Point mutations in a minibinder against a Corallococcus IS5 family transposase

The target is an IS5 family transposase from Corallococcus, or possibly one domain of it. The binding site comprises a largely hydrophobic helical surface near the C terminus, a neighbouring strand and the surrounding loops.

Target sequence: MLEPPSVHPGTSGRLGCKRGGRCNALGHSRGGFSSKVHALCTTQGQPLEVTLTPGQRGDVTEAEHLIQYAHGRALIADAGYDADHLVQAGRERGMRPVIAMNPTRKHHRRRNSRALYRLRIQVECMFHRLKRFRAVATRYEKTAINYLAVLHLACMMLWLD

Starting binder, 66 residues in two helices: QSLAEEMEMGLKVMDRMFKKMEKEMKRLGYKDEVVKEEYRFFKRIRNKFERNYLKVKKEEEERKNQ

Backbone model:
């Protein structure tokens, strides 16, 4: 009989926000043939919400949905999420934007904290952990709906670890 | 943030994802047996996690009262 796990497999150390709050990282990954998995996670790589779209779907459109589940004082993302309305939505939720700026921007925001921005790796680590579940990695399911259900189960497993 | 608070957040996320999975299973007419079997398994594990959360929460409340 397994006791409840309290240790993250393959992860060590703490990467939380130093100023008394959790941070949130946004990212996406390929979900198999032409699908895209979008996720919001904690700075410990725990999934807060995931969605599945066709691969051509814009990152910012899904991010607007995802940030409704955010908990903490910062929203961390790469430049694919650099959109004024997403930044504004995050600020309205009390989050500081730690979003890489598109070099083509006309008006640049204040420079991002390097320490906070490095925590963006946690969403990539989370995707790696999710893909250790064979059903997520190989997409044996015949429908997107079945795949999304398996993805939700895998996300719950990351919280149980 | 305390351990109990982290576990509470995880429990809220798990319950939300269970609800979303139930919605998808209903749309499929509950015909995918693999998904149904995994759902039942994770529900049992989720309930164990909740029991552990309640123990941790109680211990933390007792520590505060000392």
């Amino acid at each position: 009989m397994l006791e409840p796990p309290s240790v993250h497999p393959g992860t060590s150390g703490r990467l939380g926000c130093k100023r008394g709050g959790r941070c949130n990282a946004l990212g996406h990954s390929r979900g198999g043939f032409s699908s895209k998995v979008h996720a919001l996670c904690t700075t410990q790589g725990q999934p807060l919400e995931v969605t599945l779209t066709p691969g051509q779907r814009g990152d910012v459109t899904e991010a607007e949905h995802l940030i409704q589940y955010a908990h903490g004082r910062a929203l961390i993302a790469d430049a694919g999420y650099d959109a004024d309305h997403l930044v504004q939505a995050g600020r309205e939720r009390g989050m500081r934007p730690v979003i890489a700026m598109n070099p083509t921007r006309k008006h640049h925001r204040r420079r991002n904290s390097r320490a906070l921005y490095r925590l963006r790796i946690q969403v990539e680590c989370m995707f790696h952990r999710l893909k250790r579940f064979r059903a997520v990695a190989t997409r044996y399911e015949k429908t997107a709906i079945n795949y999304l259900a398996v993805l939700h189960l895998a996300c719950m497993m990351l919280w149980l670890d | 943030q305390s351990l109990a608070e982290e576990m509470e957040m995880g429990l809220k996320v798990m319950d939300r994802m269970f609800k979303k999975m139930e919605k998808e299973m209903k749309r499929l007419g509950y015909k995918d047996e693999v998904v149904k079997e995994e759902y039942r398994f994770f529900k049992r594990i989720r309930n164990k996690f909740e029991r552990n959360y309640l123990k941790v929460k109680k211990e933390e409340e007792e520590r505060k009262n000392q």

All structures and outcomes described here are computational predictions, untested by experiment. Each design adds one binder mutation to the baseline, meaning the best design so far.

V13L enlarges Val13, which sits in the binder's first helix against target Leu48 and Trp159. Given this mutation, the binder is predicted to bind worse. No reliable pose emerges, but leucine may fit poorly in a space suited to valine.

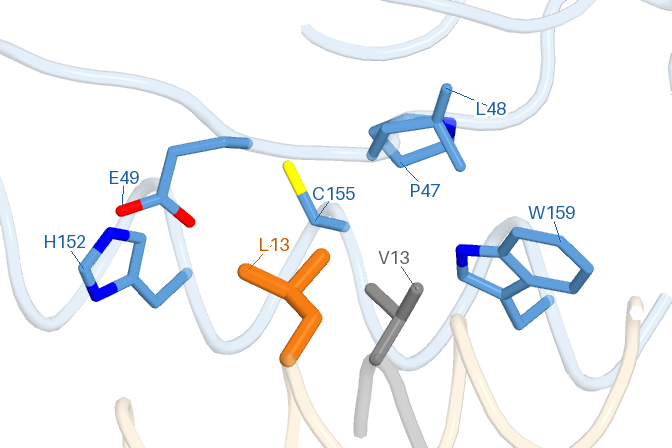
V13L near target Leu48, Glu49 and Trp159, with the old side chain in gray, the new one in orange and target residues in blue. These views use one predicted model apiece and draw its polar contacts as dashes; a bond that most other predictions lack is treated as absent in the text.

R27E reverses the charge of Arg27, a first-helix residue with no stable target contact. With R27E, binding is expected to improve, and the mutation enters the baseline. Glu27 forms no stable contact either, but binder Tyr30 now lies against target Asn146 and hydrogen-bonds to it. The benefit may be indirect, through charge balance or the seating of the nearby loop.

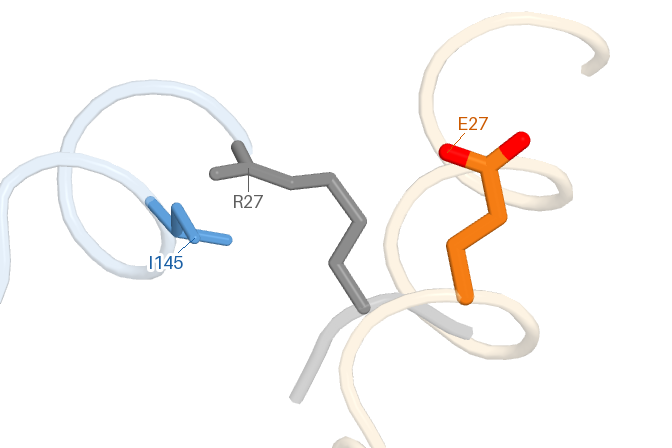
R27E with target Ile145.

Q1M replaces the binder's N-terminal Gln1, which has no persistent target partner in this baseline. Following Q1M, the target is predicted to be bound less well. Met1 also finds no partner, while binder Glu6 gains a hydrogen bond to target Gln46 and binder Tyr30 loses its bond to Asn146. These changes do not clearly explain the result.

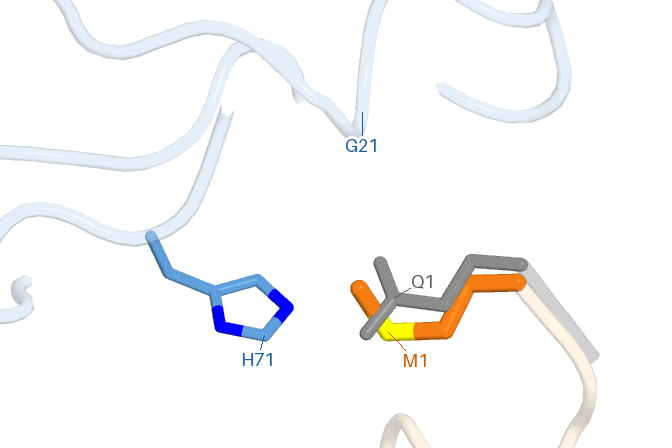
Q1M with target Gly21 and His71.

M9H alters first-helix Met9, which rests on target Leu48 and Trp159. The computed effect is strongly unfavorable for binding. The binder cannot be placed with confidence, possibly because a rigid, polar ring substitutes poorly for a flexible chain on this hydrophobic patch.

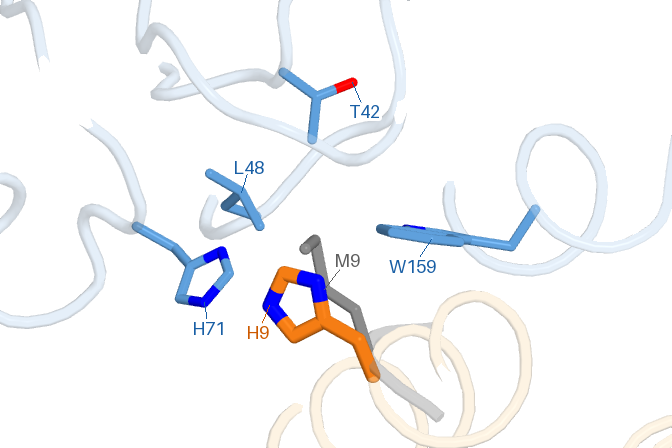
M9H among target Thr42, Leu48, His71 and Trp159.

G10V adds a side chain at Gly10, where the first helix grazes target Trp159. Swapping in valine is predicted to leave a much weaker binder. No dependable pose results; the absence of a side chain may be what lets the helix approach Trp159 closely.

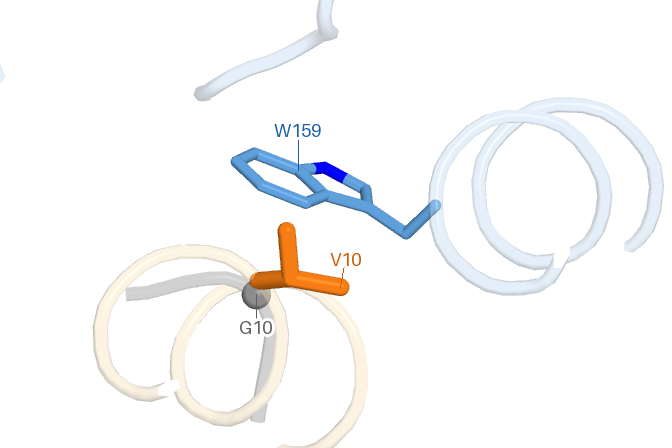
G10V laid onto the earlier design's pose, beside target Trp159.

Y30S shortens Tyr30, the binder loop residue that lies against and hydrogen-bonds to target Asn146. If the binder carries Y30S, it is expected to bind worse. Serine hardly reaches Asn146, which probably accounts for part of the decline. Binder Lys20 also loses its hydrogen bond to target His152, and binder Phe42 its contact with target Met156.

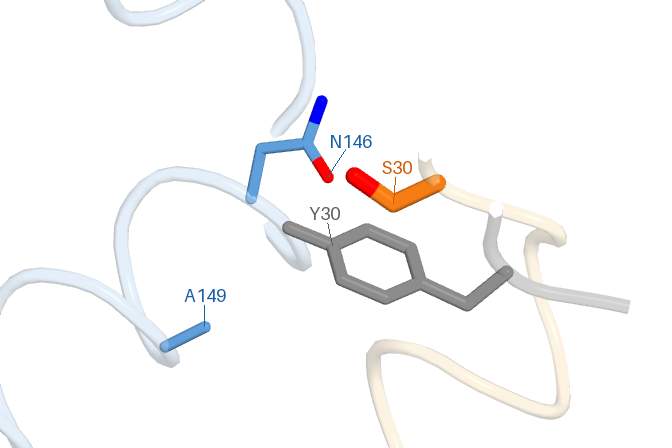
Y30S with target Asn146 and Ala149.

V13T exchanges a methyl group for a hydroxyl on binder Val13, next to target Leu48 and Trp159. Given V13T, predicted binding is diminished. Threonine keeps both contacts, although hydrogen bonds to target His152 and Asn146 disappear elsewhere. Taken with V13L, this suggests that the position needs both valine's size and its nonpolar surface.

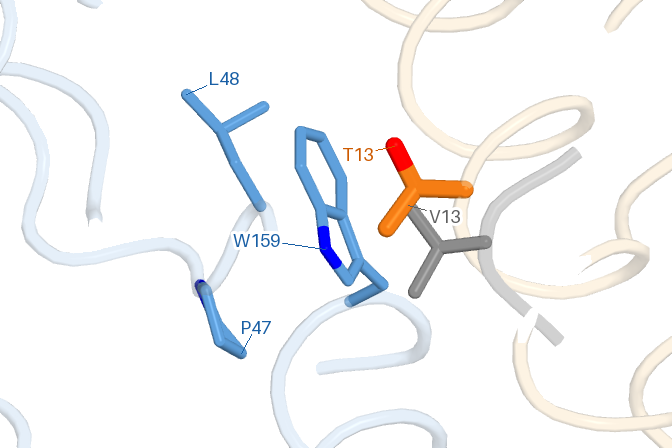
V13T with target Pro47, Leu48 and Trp159.

M9W puts a large aromatic group where binder Met9 meets target Leu48 and Trp159. Following M9W, the target is predicted to be bound far worse than by the baseline. Tryptophan retains both partners and adds target Arg22, Thr42 and His71, but binder Tyr30 leaves target Asn146. As with histidine, a rigid ring may fit less well than methionine, even when it touches more of the target.

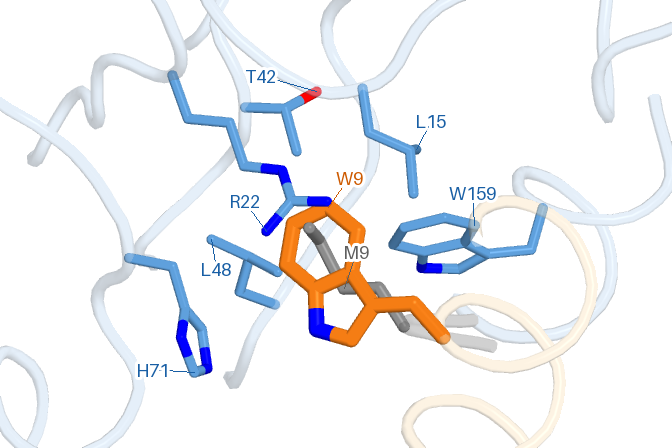
M9W among target Arg22, Thr42, Leu48, His71 and Trp159.

Y39M replaces Tyr39 in the binder's second helix, which only brushes target Leu153. The modelled effect on binding is highly unfavorable. Met39 holds no stable contact and the pose shifts, with binder Glu24 replacing Lys20 as a hydrogen-bond partner of target His152. Tyrosine may support the binder's own structure and so position the interface.

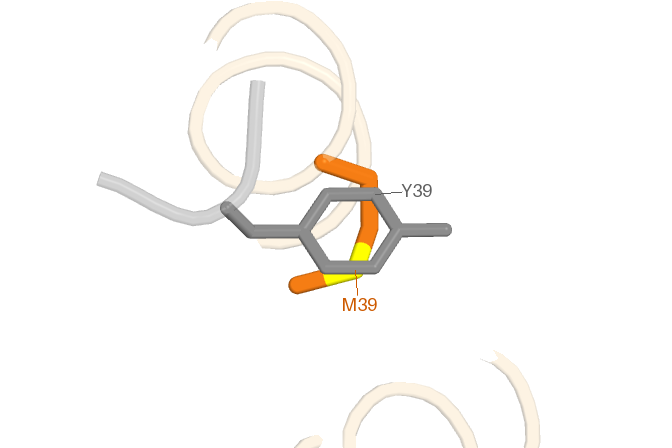
Y39M with the old binder laid onto the new pose and no target residue close enough to draw.

F18L removes the aromatic ring of first-helix Phe18, which presses against target Met156. Swapping in leucine is expected to make the binder much weaker. The contact disappears and the pose shifts, with binder Met21 leaving target Ala149 and His152. Leucine is hydrophobic too, but probably lacks the necessary reach.

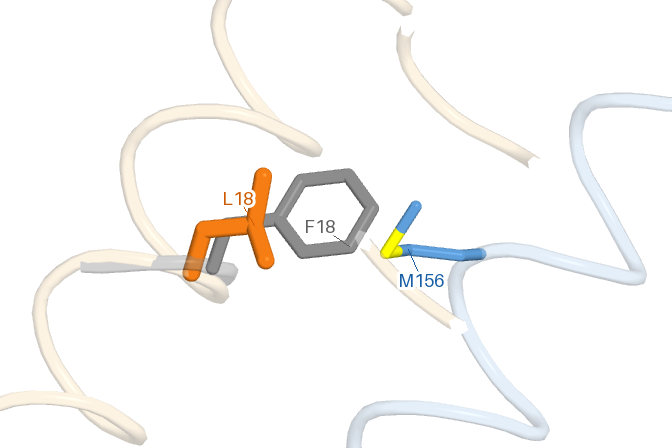
F18L beside target Met156.

R16K keeps the charge of first-helix Arg16, which forms a salt bridge with target Glu49, hydrogen-bonds to the Leu48 backbone and leans on Tyr69. With lysine here, the binder is predicted to bind far worse. Its placement becomes uncertain. A single amine presumably cannot reproduce the simultaneous interactions of arginine's flat guanidinium group.

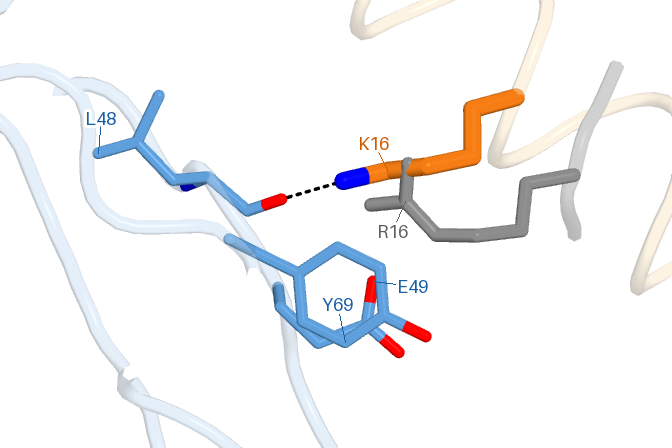
R16K with target Leu48, Glu49 and Tyr69.

M14L changes first-helix Met14, which spans target Met156, Trp159 and Leu160. Given M14L, expected binding is greatly diminished. There is no trustworthy pose to inspect, but the shorter, branched leucine may be unable to extend among these residues as methionine does.

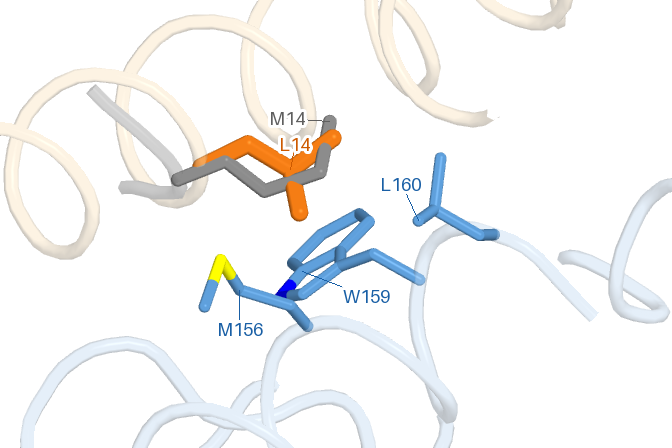
M14L with target Met156, Trp159 and Leu160.

M17K introduces a charge at first-helix Met17, which nestles against target His152, Cys155 and Met156. Following M17K, the target is predicted to be bound far less well. No pose is well defined, plausibly because burying an amine on this mostly nonpolar surface is costly.

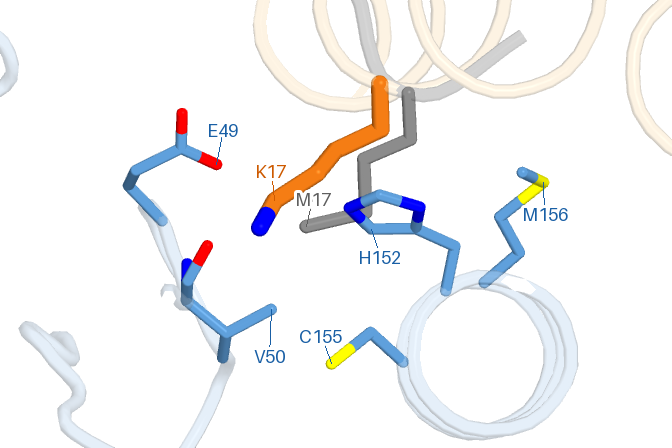
M17K laid onto the earlier design's pose, near target Glu49, His152, Cys155 and Met156.

I45D introduces a charge at second-helix Ile45, which rests against target Leu160. The computed effect is strongly favorable for binding, and I45D joins R27E in the baseline. Asp45 only skims Leu160, while binder Met17, Met21 and Glu24 gain contacts with target Glu49, Met156 and Leu148, respectively. The hydrogen bonds from binder Lys20 to His152 and from Tyr30 to Asn146 are lost, so neither appears essential. A smaller, polar residue may let the first helix settle better, although similar rearrangements occur in poorer designs and do not fully explain the gain.

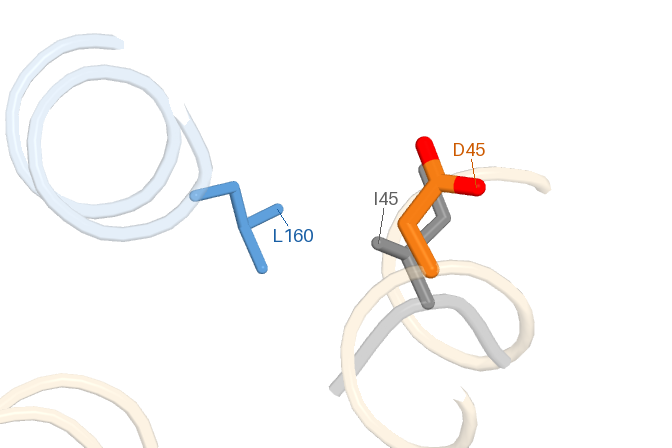
I45D beside target Leu160.

G10W places tryptophan at binder Gly10, which lies just within reach of target Trp159. Swapping it in is predicted to leave a weaker binder than the new baseline. Trp10 does lie against Trp159, but binder Met14 loses target Met156, binder Gln1 loses a contact with target Arg22, and binder Asp32 loses its hydrogen bond to target Asn146. As with valine, added bulk may disturb the seating of the helix.

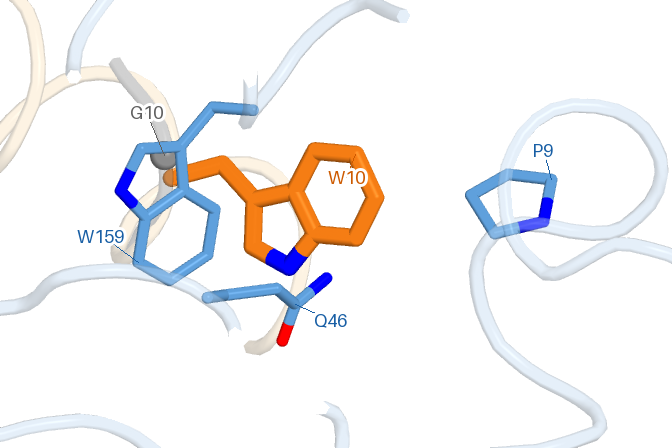
G10W with target Pro9, Gln46 and Trp159.

V35L lengthens second-helix Val35, which lightly touches target Asn146 and Val150. If the binder is given V35L, it is predicted to bind better, and the mutation is retained. Leu35 keeps these marginal contacts and adds similar ones with target Ala149 and Leu153, suggesting that it fills the space beside the target helix more completely.

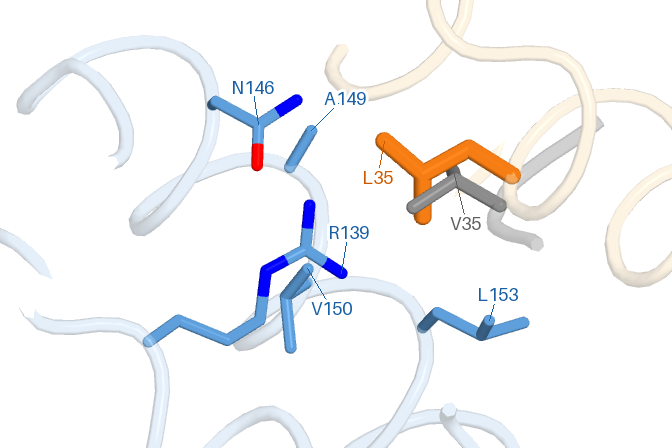
V35L among target Arg139, Asn146, Ala149, Val150 and Leu153.

The best design overall is R27E/V35L/I45D, which has a confidently modelled interface and is predicted to bind far better than the starting binder.

Final sequence: QSLAEEMEMGLKVMDRMFKKMEKEMKELGYKDEVLKEEYRFFKRDRNKFERNYLKVKKEEEERKNQ

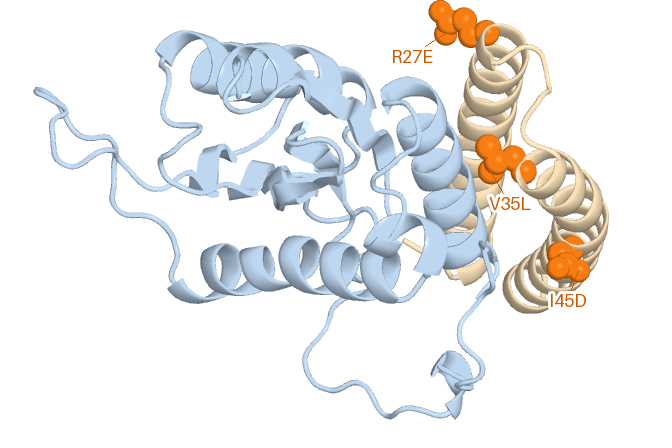
The whole final complex, with the target in pale blue, the binder in pale orange and the R27E/V35L/I45D side chains as orange spheres.

The predictions favor an interface carried mainly by the binder's first helix. Flexible methionines at positions 9, 14 and 17, a compact nonpolar Val13 and an aromatic Phe18 cover the hydrophobic surface around target Leu48, Met156, Trp159 and Leu160, with Gly10 leaving room beside Trp159. Binder Arg16 engages target Glu49 and the adjacent backbone. In the final model, binder Lys20 also pairs with Glu49 and binder Asp32 with target Arg139, although neither position is varied here.

Around this core, the predictions favor acidic residues at binder positions 27 and 45, leucine at 35 and tyrosines at 30 and 39, even where direct contact is slight or absent. They disfavor rings at position 9, added bulk at 10 or 13, a hydroxyl at 13, lysine at 17 and methionine at 1, as well as the seemingly conservative M14L, R16K and F18L.